# Substitutions in a minibinder against a DUF3219 protein

Target, a DUF3219 domain-containing protein from Bacillaceae (possibly one domain of it): MNTEVWLNKVPIKVFNYKEILDVDAKTLKSVTFDFEVRSEEYHTITTLLYDRTFDVNIPSRQRSFQGEIYNYSTSITNLYEKNQVGIFHLELREIK

Starting binder, 75 residues: PEVSPEEYDRLNRKLRRIVRRKRRRFFGGNEEYFRFDLELQGGKLRVSFTFRGDNKEAFRRIMRAANRAIQRFLQ

Predicted starting complex, target first:
């Protein structure tokens, strides 16, 4: 089933969740994931992401850390029509 | 509606100017602190930003300026 990532206290349902480990194959380096954003949510989501750093909590994976955006990408479609959906991709690196 | 190659070129040039101006202002032009990519795939745009460093204000201002330009383009 889908994984949920909390950025601060904002729950986000994500897919394609992956963990990237450090060279020691034990220490978390970063997480990557995708999530859907509807046209009416676009402003709220981008405003959250402008902070760049978050308390990251992923209960299903037992992860809790401070993270910062290393990579941000999005597919952009016609956001002026109702019910349009964009896909956001984030890579968050753990702040040590 | 799909984005044409000509529309992509116009947006890409505009975004590159915005990013270059901000990168020079906040990072002295160093691309290692901030990279921007715009791709056209099947008539859809993919925008990517890669960030380094701890200048949160630069991040916020560059992201906001780029997002505003993209939104106006899509209008």
């Amino acid at each position: 089933m889908n994984t949920e990532v909390w950025l601060n206290k904002v729950p986000i349902k994500v897919f394609n969740y992956k963990e990237i480990l450090d060279v020691d194959a034990k220490t978390l380096k970063s997480v990557t994931f995708d999530f859907e954003v509807r046209s009416e949510e676009y402003h709220t989501i981008t405003t959250l992401l402008y902070d760049r750093t978050f308390d990251v909590n992923i209960p299903s994976r037992q992860r809790s850390f401070q993270g910062e955006i290393y990579n941000y990408s999005t597919s952009i479609t016609n956001l002026y029509e109702k019910n349009q959906v964009g896909i956001f991709h984030l890579e968050l690196r753990e702040i040590k | 509606p799909e984005v044409s190659p000509e529309e992509y070129d116009r947006l890409n040039r505009k975004l590159r100017r915005i990013v270059r101006r901000k990168r020079r202002r906040f990072f002295g032009g160093n691309e290692e602190y901030f990279r921007f990519d715009l791709e056209l795939q099947g008539g859809k745009l993919r925008v990517s930003f890669t960030f380094r460093g701890d200048n949160k204000e630069a991040f916020r201002r560059i992201m906001r300026a780029a997002n505003r330009a993209i939104q106006r383009f899509l209008q």

The binder's second strand pairs with the target strand running from Y70 to I76. Its second helix lies across target Y42, Y50, Y72 and Y80, and its N-terminus meets the target loop at N78.

All structures and binding outcomes here are computer predictions, not measurements. Each variant is compared with the template, the best design up to that point.

## 1. R46->E

Q: In predicted binding, is R46->E an improvement or a regression over the template?

A: Neither; it performs on par, and the template stays. On the binder's second strand, R46 hydrogen-bonds to target S73, whereas glutamate only grazes target T74 and S75. That bond seems dispensable, as does the positive charge.

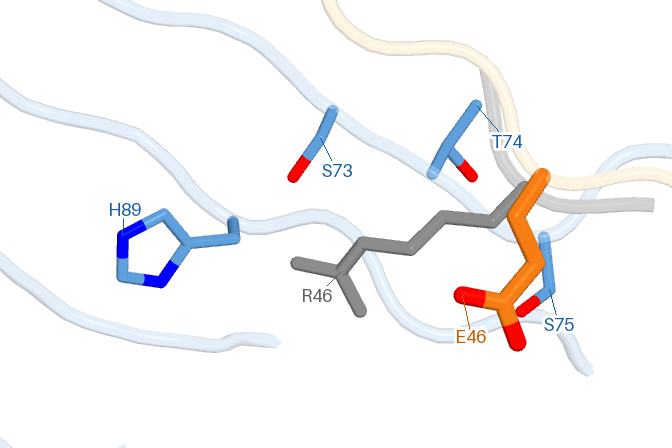
R46->E beside target S73, T74 and S75, with the old side chain gray, the new one orange and target residues blue. Here and below, any dashes link polar atoms that lie close in one sampled model; the text counts only contacts that most of the models share.

## 2. T50->R

Q: How does the T50->R variant bind compared with the template?

A: It is predicted to bind about as well, and is not kept. Binder T50, on the same strand, packs against target Y70 and hydrogen-bonds to target N71. Arginine hardly reaches either, and binder F49 loses its backbone bond to target N71. These contacts apparently matter little here.

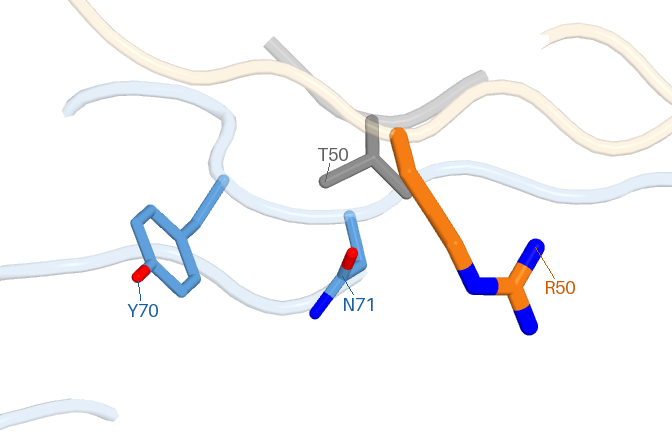
T50->R with target Y70 and N71.

## 3. V47->Y

Q: I'm deciding whether to order V47->Y. Does it bind better or worse than the template?

A: Better, by prediction, and it becomes the template. Binder V47 contributes a backbone hydrogen bond to target T74. Tyrosine keeps it and lays its ring against target Y72, T74 and I76. In this setting, the added packing may outweigh two contacts lost elsewhere, binder P1 with target N78 and binder L74 with target Y80.

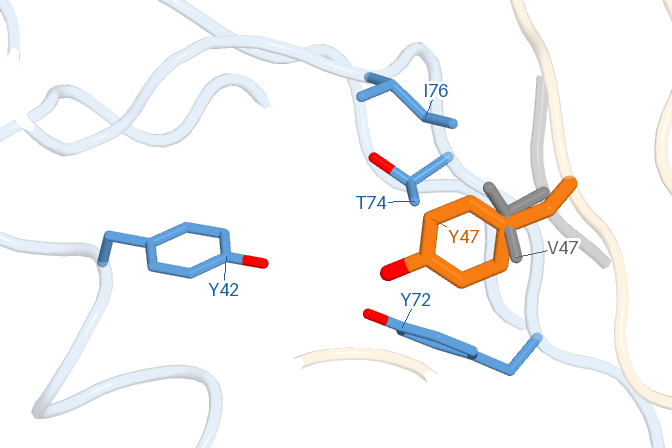
V47->Y among target Y42, Y72, T74 and I76.

## 4. K14->R, Y47->V, R52->E

Q: Can K14->R, Y47->V and R52->E together be regarded as beneficial for engaging the target?

A: Yes, the model finds them beneficial, and all three carry forward. Binder position 14, in the first helix, has no lasting target contact before or after, and restoring V47 gives up the ring's packing. In the binder's loop, R52 only brushed target R52 and Y70, whereas E52 packs on target Y70 and forms a salt bridge with target R93. Binder R35 also gains a hydrogen bond to target Y70. An acid plausibly suits this arginine-bearing patch, but no substitution is isolated.

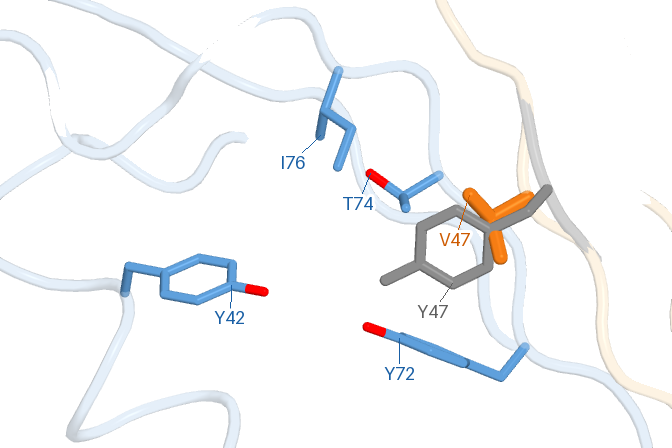
Y47->V among target Y42, Y72, T74 and I76.

## 5. L45->V, E52->D, K56->E

Q: I need a binder at least as good as the template. Does L45->V with E52->D and K56->E clear that bar?

A: Yes, it matches the template in predicted binding, without replacing it. Binder V45 keeps the backbone bond to target I76, and D52 keeps the salt bridge to target R93. In the second helix, E56 trades lysine's contacts with target T53 for packing on target R52, but sits near the like charge of target E68. Gains and losses may cancel.

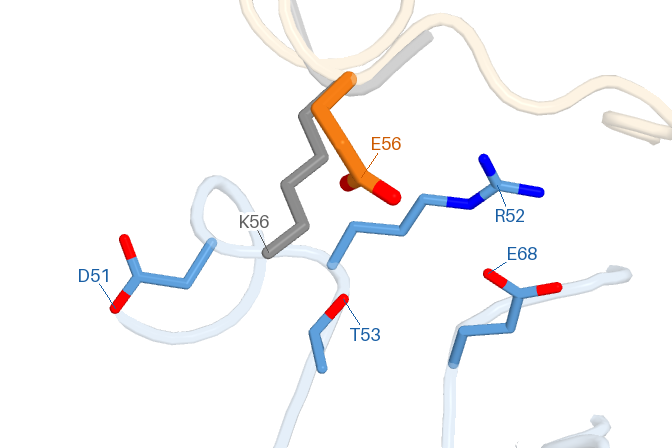
K56->E near target D51, R52, T53 and E68.

## 6. E52->W, D54->Y, Q71->G

Q: What do E52->W, D54->Y and Q71->G do to target engagement?

A: Engagement is predicted to be much weaker, so the template stands. Binder W52 still packs on target Y70 but cannot form the salt bridge, and Y54, in the same loop, only skims target R52 and E68. Glycine at 71 removes a hydrogen bond and packing with target Y80, and may loosen the binder's helix. Any of these could contribute.

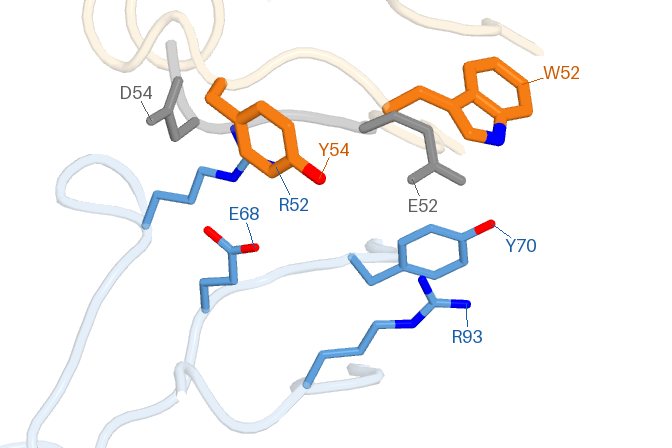
E52->W and D54->Y near target R52, E68, Y70 and R93.

## 7. F51->L, N55->E, K56->Y

Q: Is the variant with F51->L, N55->E and K56->Y an improvement or a regression in predicted binding?

A: Neither; it is level with the template, which stays. At the end of the binder's strand, L51 keeps the backbone bonds and packs on target R52 and I69. Binder position 55 loses its faint touch on target R52, while Y56 packs on target R52 and T53 and hydrogen-bonds to target E68. Losses elsewhere, including binder F59 against target I69, may offset these gains.

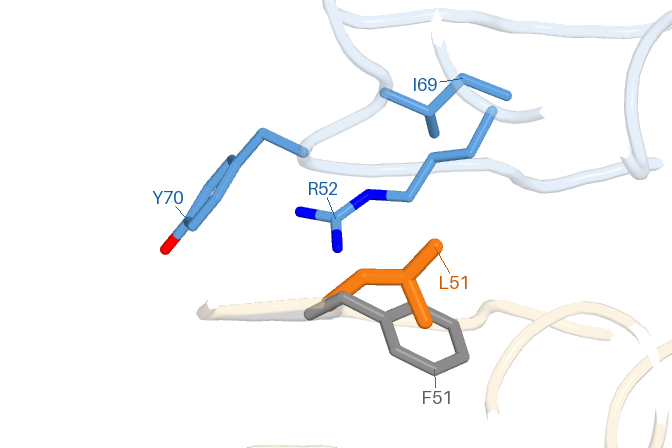
F51->L with target R52, I69 and Y70.

## 8. R60->K

Q: How does R60->K bind relative to the template?

A: In the model, it binds much as the template does and is set aside. Binder R60, in the second helix, makes only glancing contact with target Y50, while lysine packs against it. Both are long and positively charged, which may be why the exchange makes little difference.

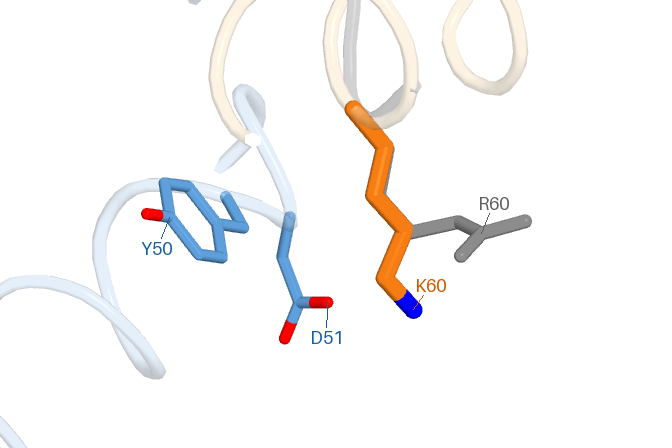
R60->K beside target Y50 and D51.

## 9. Q71->Y

Q: If I order Q71->Y, should I expect better or worse binding?

A: Better; predicted binding improves, making this the new template. Near the end of the binder's second helix, Q71 hydrogen-bonds to and packs on target Y80. Tyrosine instead packs against target Y42 and L79, an aromatic and greasy surface that probably suits a ring. Binder L74 gains packing on target N78 and L79, and binder N67 moves its hydrogen bond from target Y50 to Y72.

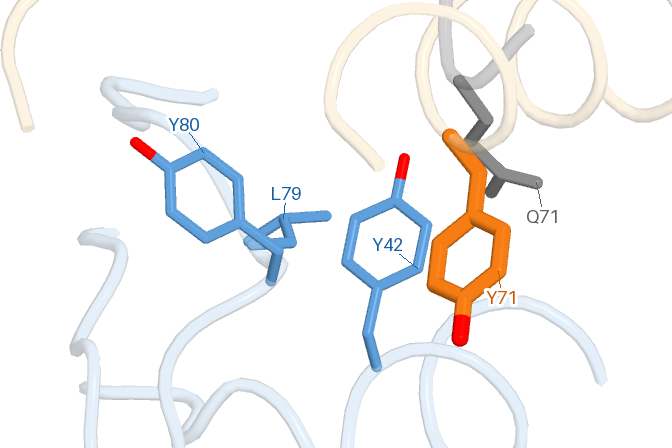
Q71->Y among target Y42, L79 and Y80.

## 10. F51->H

Q: Can F51->H be considered beneficial for engagement?

A: No, it is predicted to be detrimental and is dropped. Binder H51 keeps the backbone bond to target Y70 and adds a hydrogen bond to target R52. However, binder K56 loses its bond to target T53, and binder F59 its packing on target Y50. The cost may lie in how the neighboring helix settles.

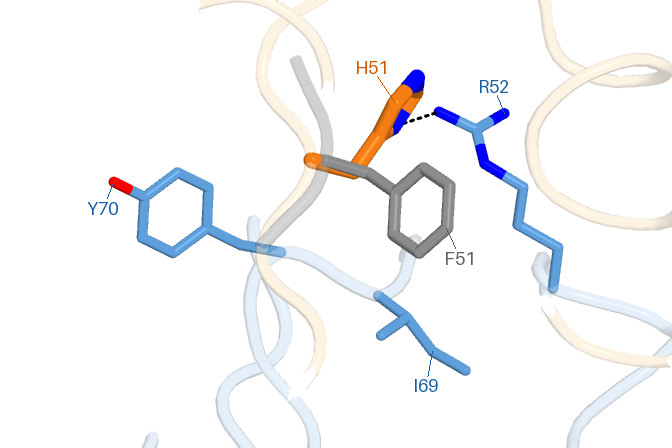
F51->H with target R52, I69 and Y70.

## 11. P1->L, L45->E, R60->I

Q: Is the variant with P1->L, L45->E and R60->I at least as good as the template?

A: No, its predicted binding falls far short, and it is discarded. Binder P1 makes backbone hydrogen bonds with target N78, which leucine gives up for packing on target I76. Binder E45 keeps its backbone bond but presses a charge against that same hydrophobic I76. Binder I60 packs on target Y50, as arginine does in this template. The first two changes look the likelier causes, though neither is tested alone.

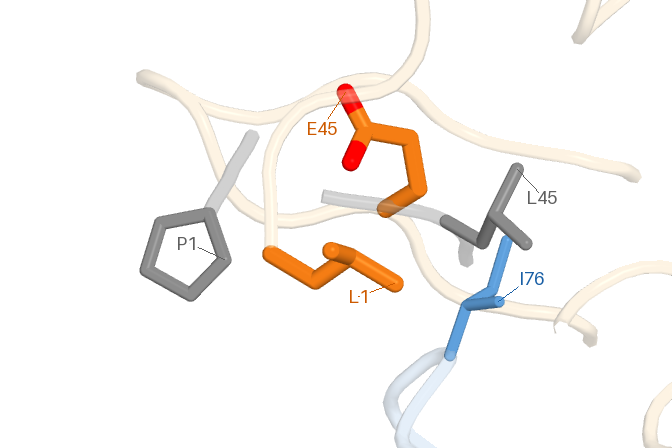
L45->E and P1->L near target I76, with the old binder laid onto the new pose.

## 12. M63->R

Q: What is the likely consequence of M63->R for engagement?

A: Probably much weaker engagement, so the template is unchanged. From the binder's second helix, M63 packs against target Y50 and Y72. With arginine, the model cannot place the binder reliably, so new contacts are unknown. Burying a charge where a flexible hydrophobic side chain sat is a plausible cause.

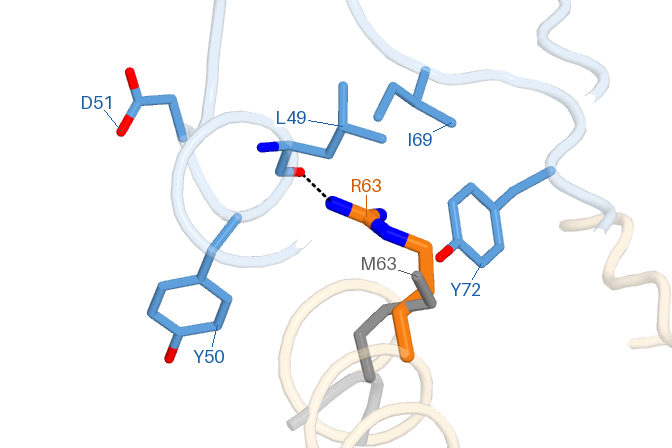
M63->R near target L49, Y50, I69 and Y72.

## 13. P1->Q, F51->A, K56->R

Q: Do P1->Q, F51->A and K56->R amount to an improvement or a regression?

A: A predicted regression, and none is kept. Binder Q1 loses proline's backbone bonds with target N78 and merely brushes the loop. Binder A51 retains the backbone bond to target Y70, and R56 reproduces lysine's contacts with target T53. The loosened N-terminus is one suspect, but removing the ring at 51 could also matter.

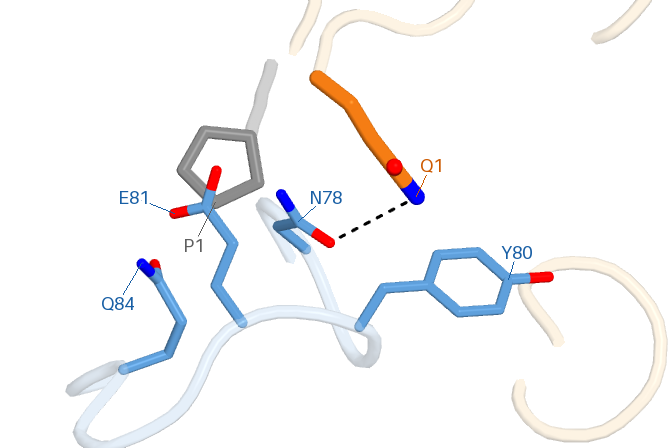
P1->Q beside target N78, Y80, E81 and Q84.

## 14. L45->F, M63->F, Y71->F

Q: How does the variant with L45->F, M63->F and Y71->F compare with the template?

A: It is predicted to bind more weakly and is not adopted. Binder F45 keeps the backbone bond to target I76. Binder F63 adds target T46 and L49 to methionine's partners, while F71 keeps target Y42 but exchanges L79 for H43. Broader packing does not guarantee a better fit, and the contacts do not single out a cause.

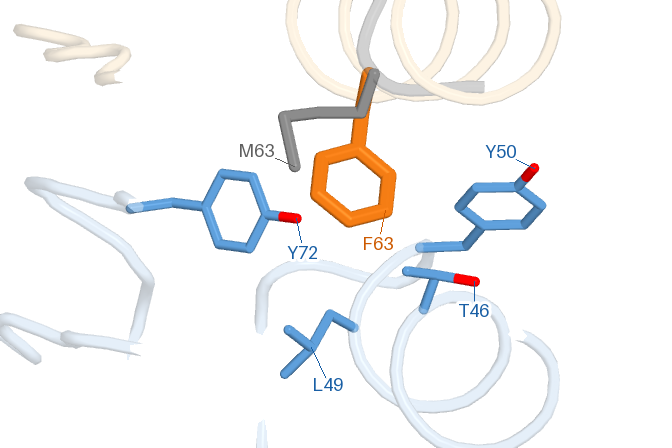
M63->F among target T46, L49, Y50 and Y72.

## 15. V47->Y

Q: On the current template, would V47->Y bind better or worse?

A: Worse; predicted binding drops, so valine stays. Binder Y47 now hydrogen-bonds to target Y42 and packs on target T74, without the packing on target Y72 and I76 seen in variant 3. Binder N67 also loses its bond to target Y72. With binder Y71 now against target Y42, a second ring may crowd the area. The same substitution can help one template and hurt another.

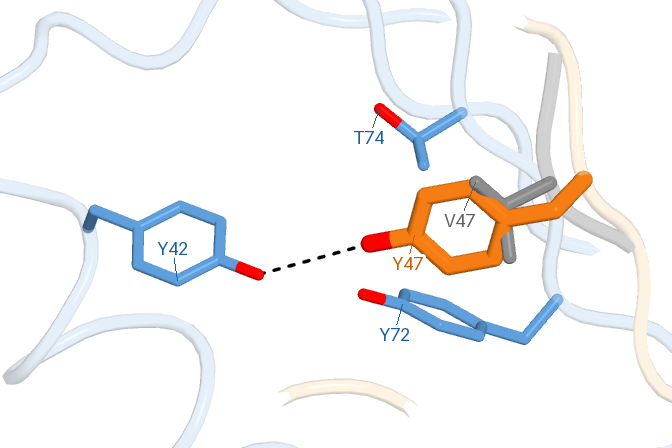
V47->Y with target Y42, Y72 and T74.

## 16. F51->N

Q: Can F51->N be regarded as beneficial for engagement?

A: Yes, it is predicted to be beneficial and becomes the template. Binder N51 makes the same backbone bond to target Y70 as phenylalanine. The differences lie elsewhere: binder K56 gains a salt bridge with target E68 and binder P1 packs on target Q84, while binder E52 loses its packing on target Y70 and its bridge to target R93. The binder may settle differently, though the contacts do not explain why asparagine helps where histidine hurts.

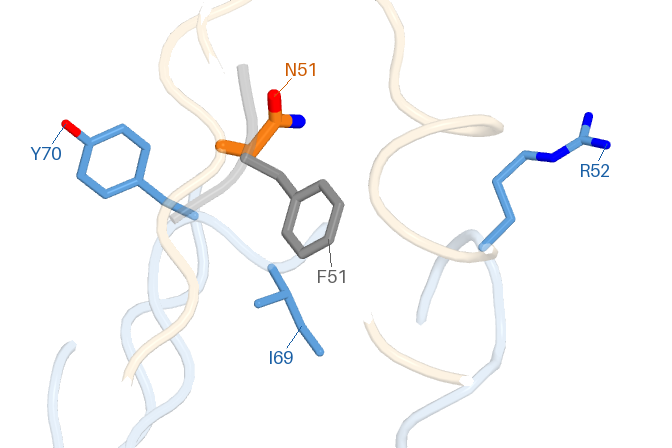
F51->N with target R52, I69 and Y70.

## 17. S48->V

Q: I need to match the template at least. Does S48->V manage that?

A: No, it falls far below in predicted binding and is left behind. Midway along the paired strand, binder S48 hydrogen-bonds to target N71 and S73. Valine yields no trustworthy model of the complex. It lacks the hydroxyl and adds branched bulk, and either could disturb the pairing.

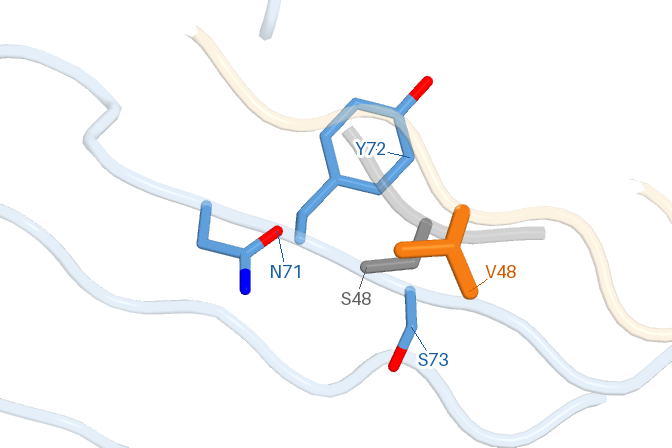
S48->V opposite target N71, Y72 and S73.

## 18. P1->Q

Q: What should P1->Q alone do to target engagement?

A: It probably weakens engagement greatly, so proline stays. Binder P1 makes backbone bonds with target N78 and packs on target Y80, E81 and Q84. Glutamine scarcely meets this loop, and binder E2 and E7 also lose their bonds to target N78. Proline's compact, rigid ring may hold the whole N-terminus in place, consistent with variants 11 and 13.

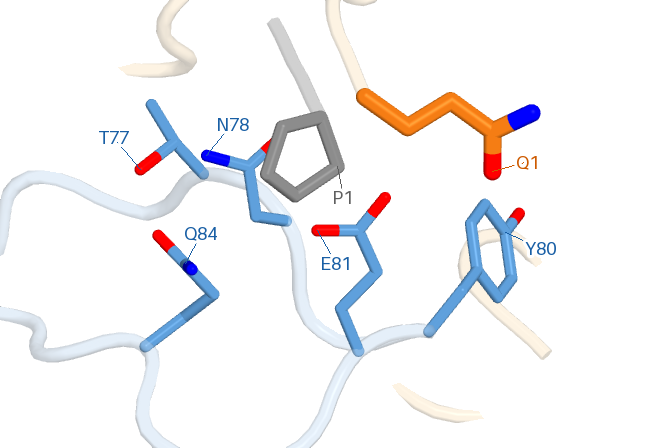
P1->Q beside target T77, N78, Y80, E81 and Q84.

## 19. E52->Q, K56->H, N67->T

Q: Is the variant with E52->Q, K56->H and N67->T an improvement or a regression?

A: A large predicted regression, and the template holds. In the template, binder E52 just grazes target Y70, K56 forms a salt bridge with target E68, and N67 packs on target Y50 and Y72 and hydrogen-bonds to the latter. The variant's placement is too uncertain to read contacts from. Disrupting positions 56 and 67 could explain the drop, but the effects cannot be separated.

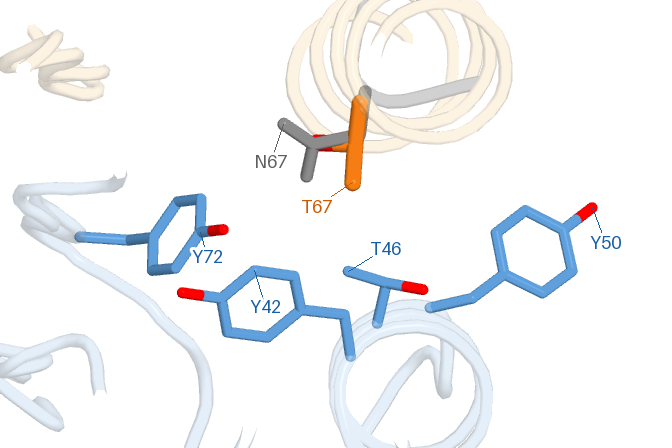
N67->T near target Y42, T46, Y50 and Y72.

## The final design

Variant 16 is the best overall: PEVSPEEYDRLNRRLRRIVRRKRRRFFGGNEEYFRFDLELQGGKLRVSFTNEGDNKEAFRRIMRAANRAIYRFLQ

It carries K14->R, F51->N, R52->E and Q71->Y. It is predicted to bind far better than the starting design, with a confidently modelled interface.

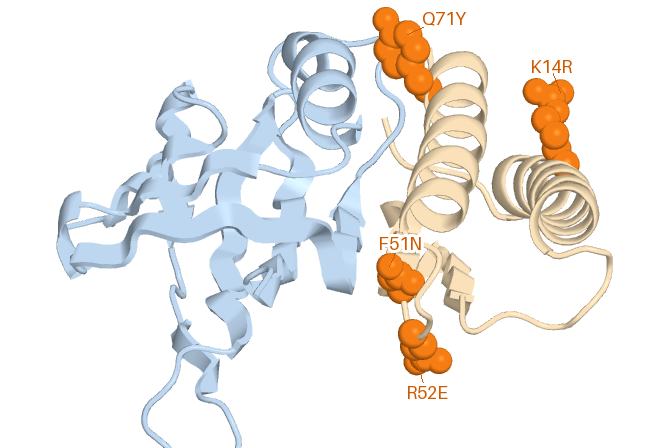
The final complex, with the target pale blue, the binder pale orange and side chains that differ from the start as orange spheres.

## What this target wants

The predictions favor a binder strand whose positions 45, 47, 49 and 51 pair through the backbone with target I76, T74, Y72 and Y70. Along it, they favor small, polar serine at 48, facing target N71 and S73, and asparagine at 51. Valine suits 47 once tyrosine occupies 71, while 46 and 50 each tolerate a change of charge.

On the binder's helix, they favor methionine at 63 against target Y72 and tyrosine at 71 against target Y42 and L79. Proline at position 1 appears to anchor the N-terminus on the target's N78 loop. Binder K56, paired with target E68, and binder N67, bonded to target Y72, look worth keeping, though neither is tested alone.

The clearest things to avoid, by prediction, are arginine at 63, valine at 48 and glutamine at 1, followed by histidine at 51 and tyrosines at both 47 and 71.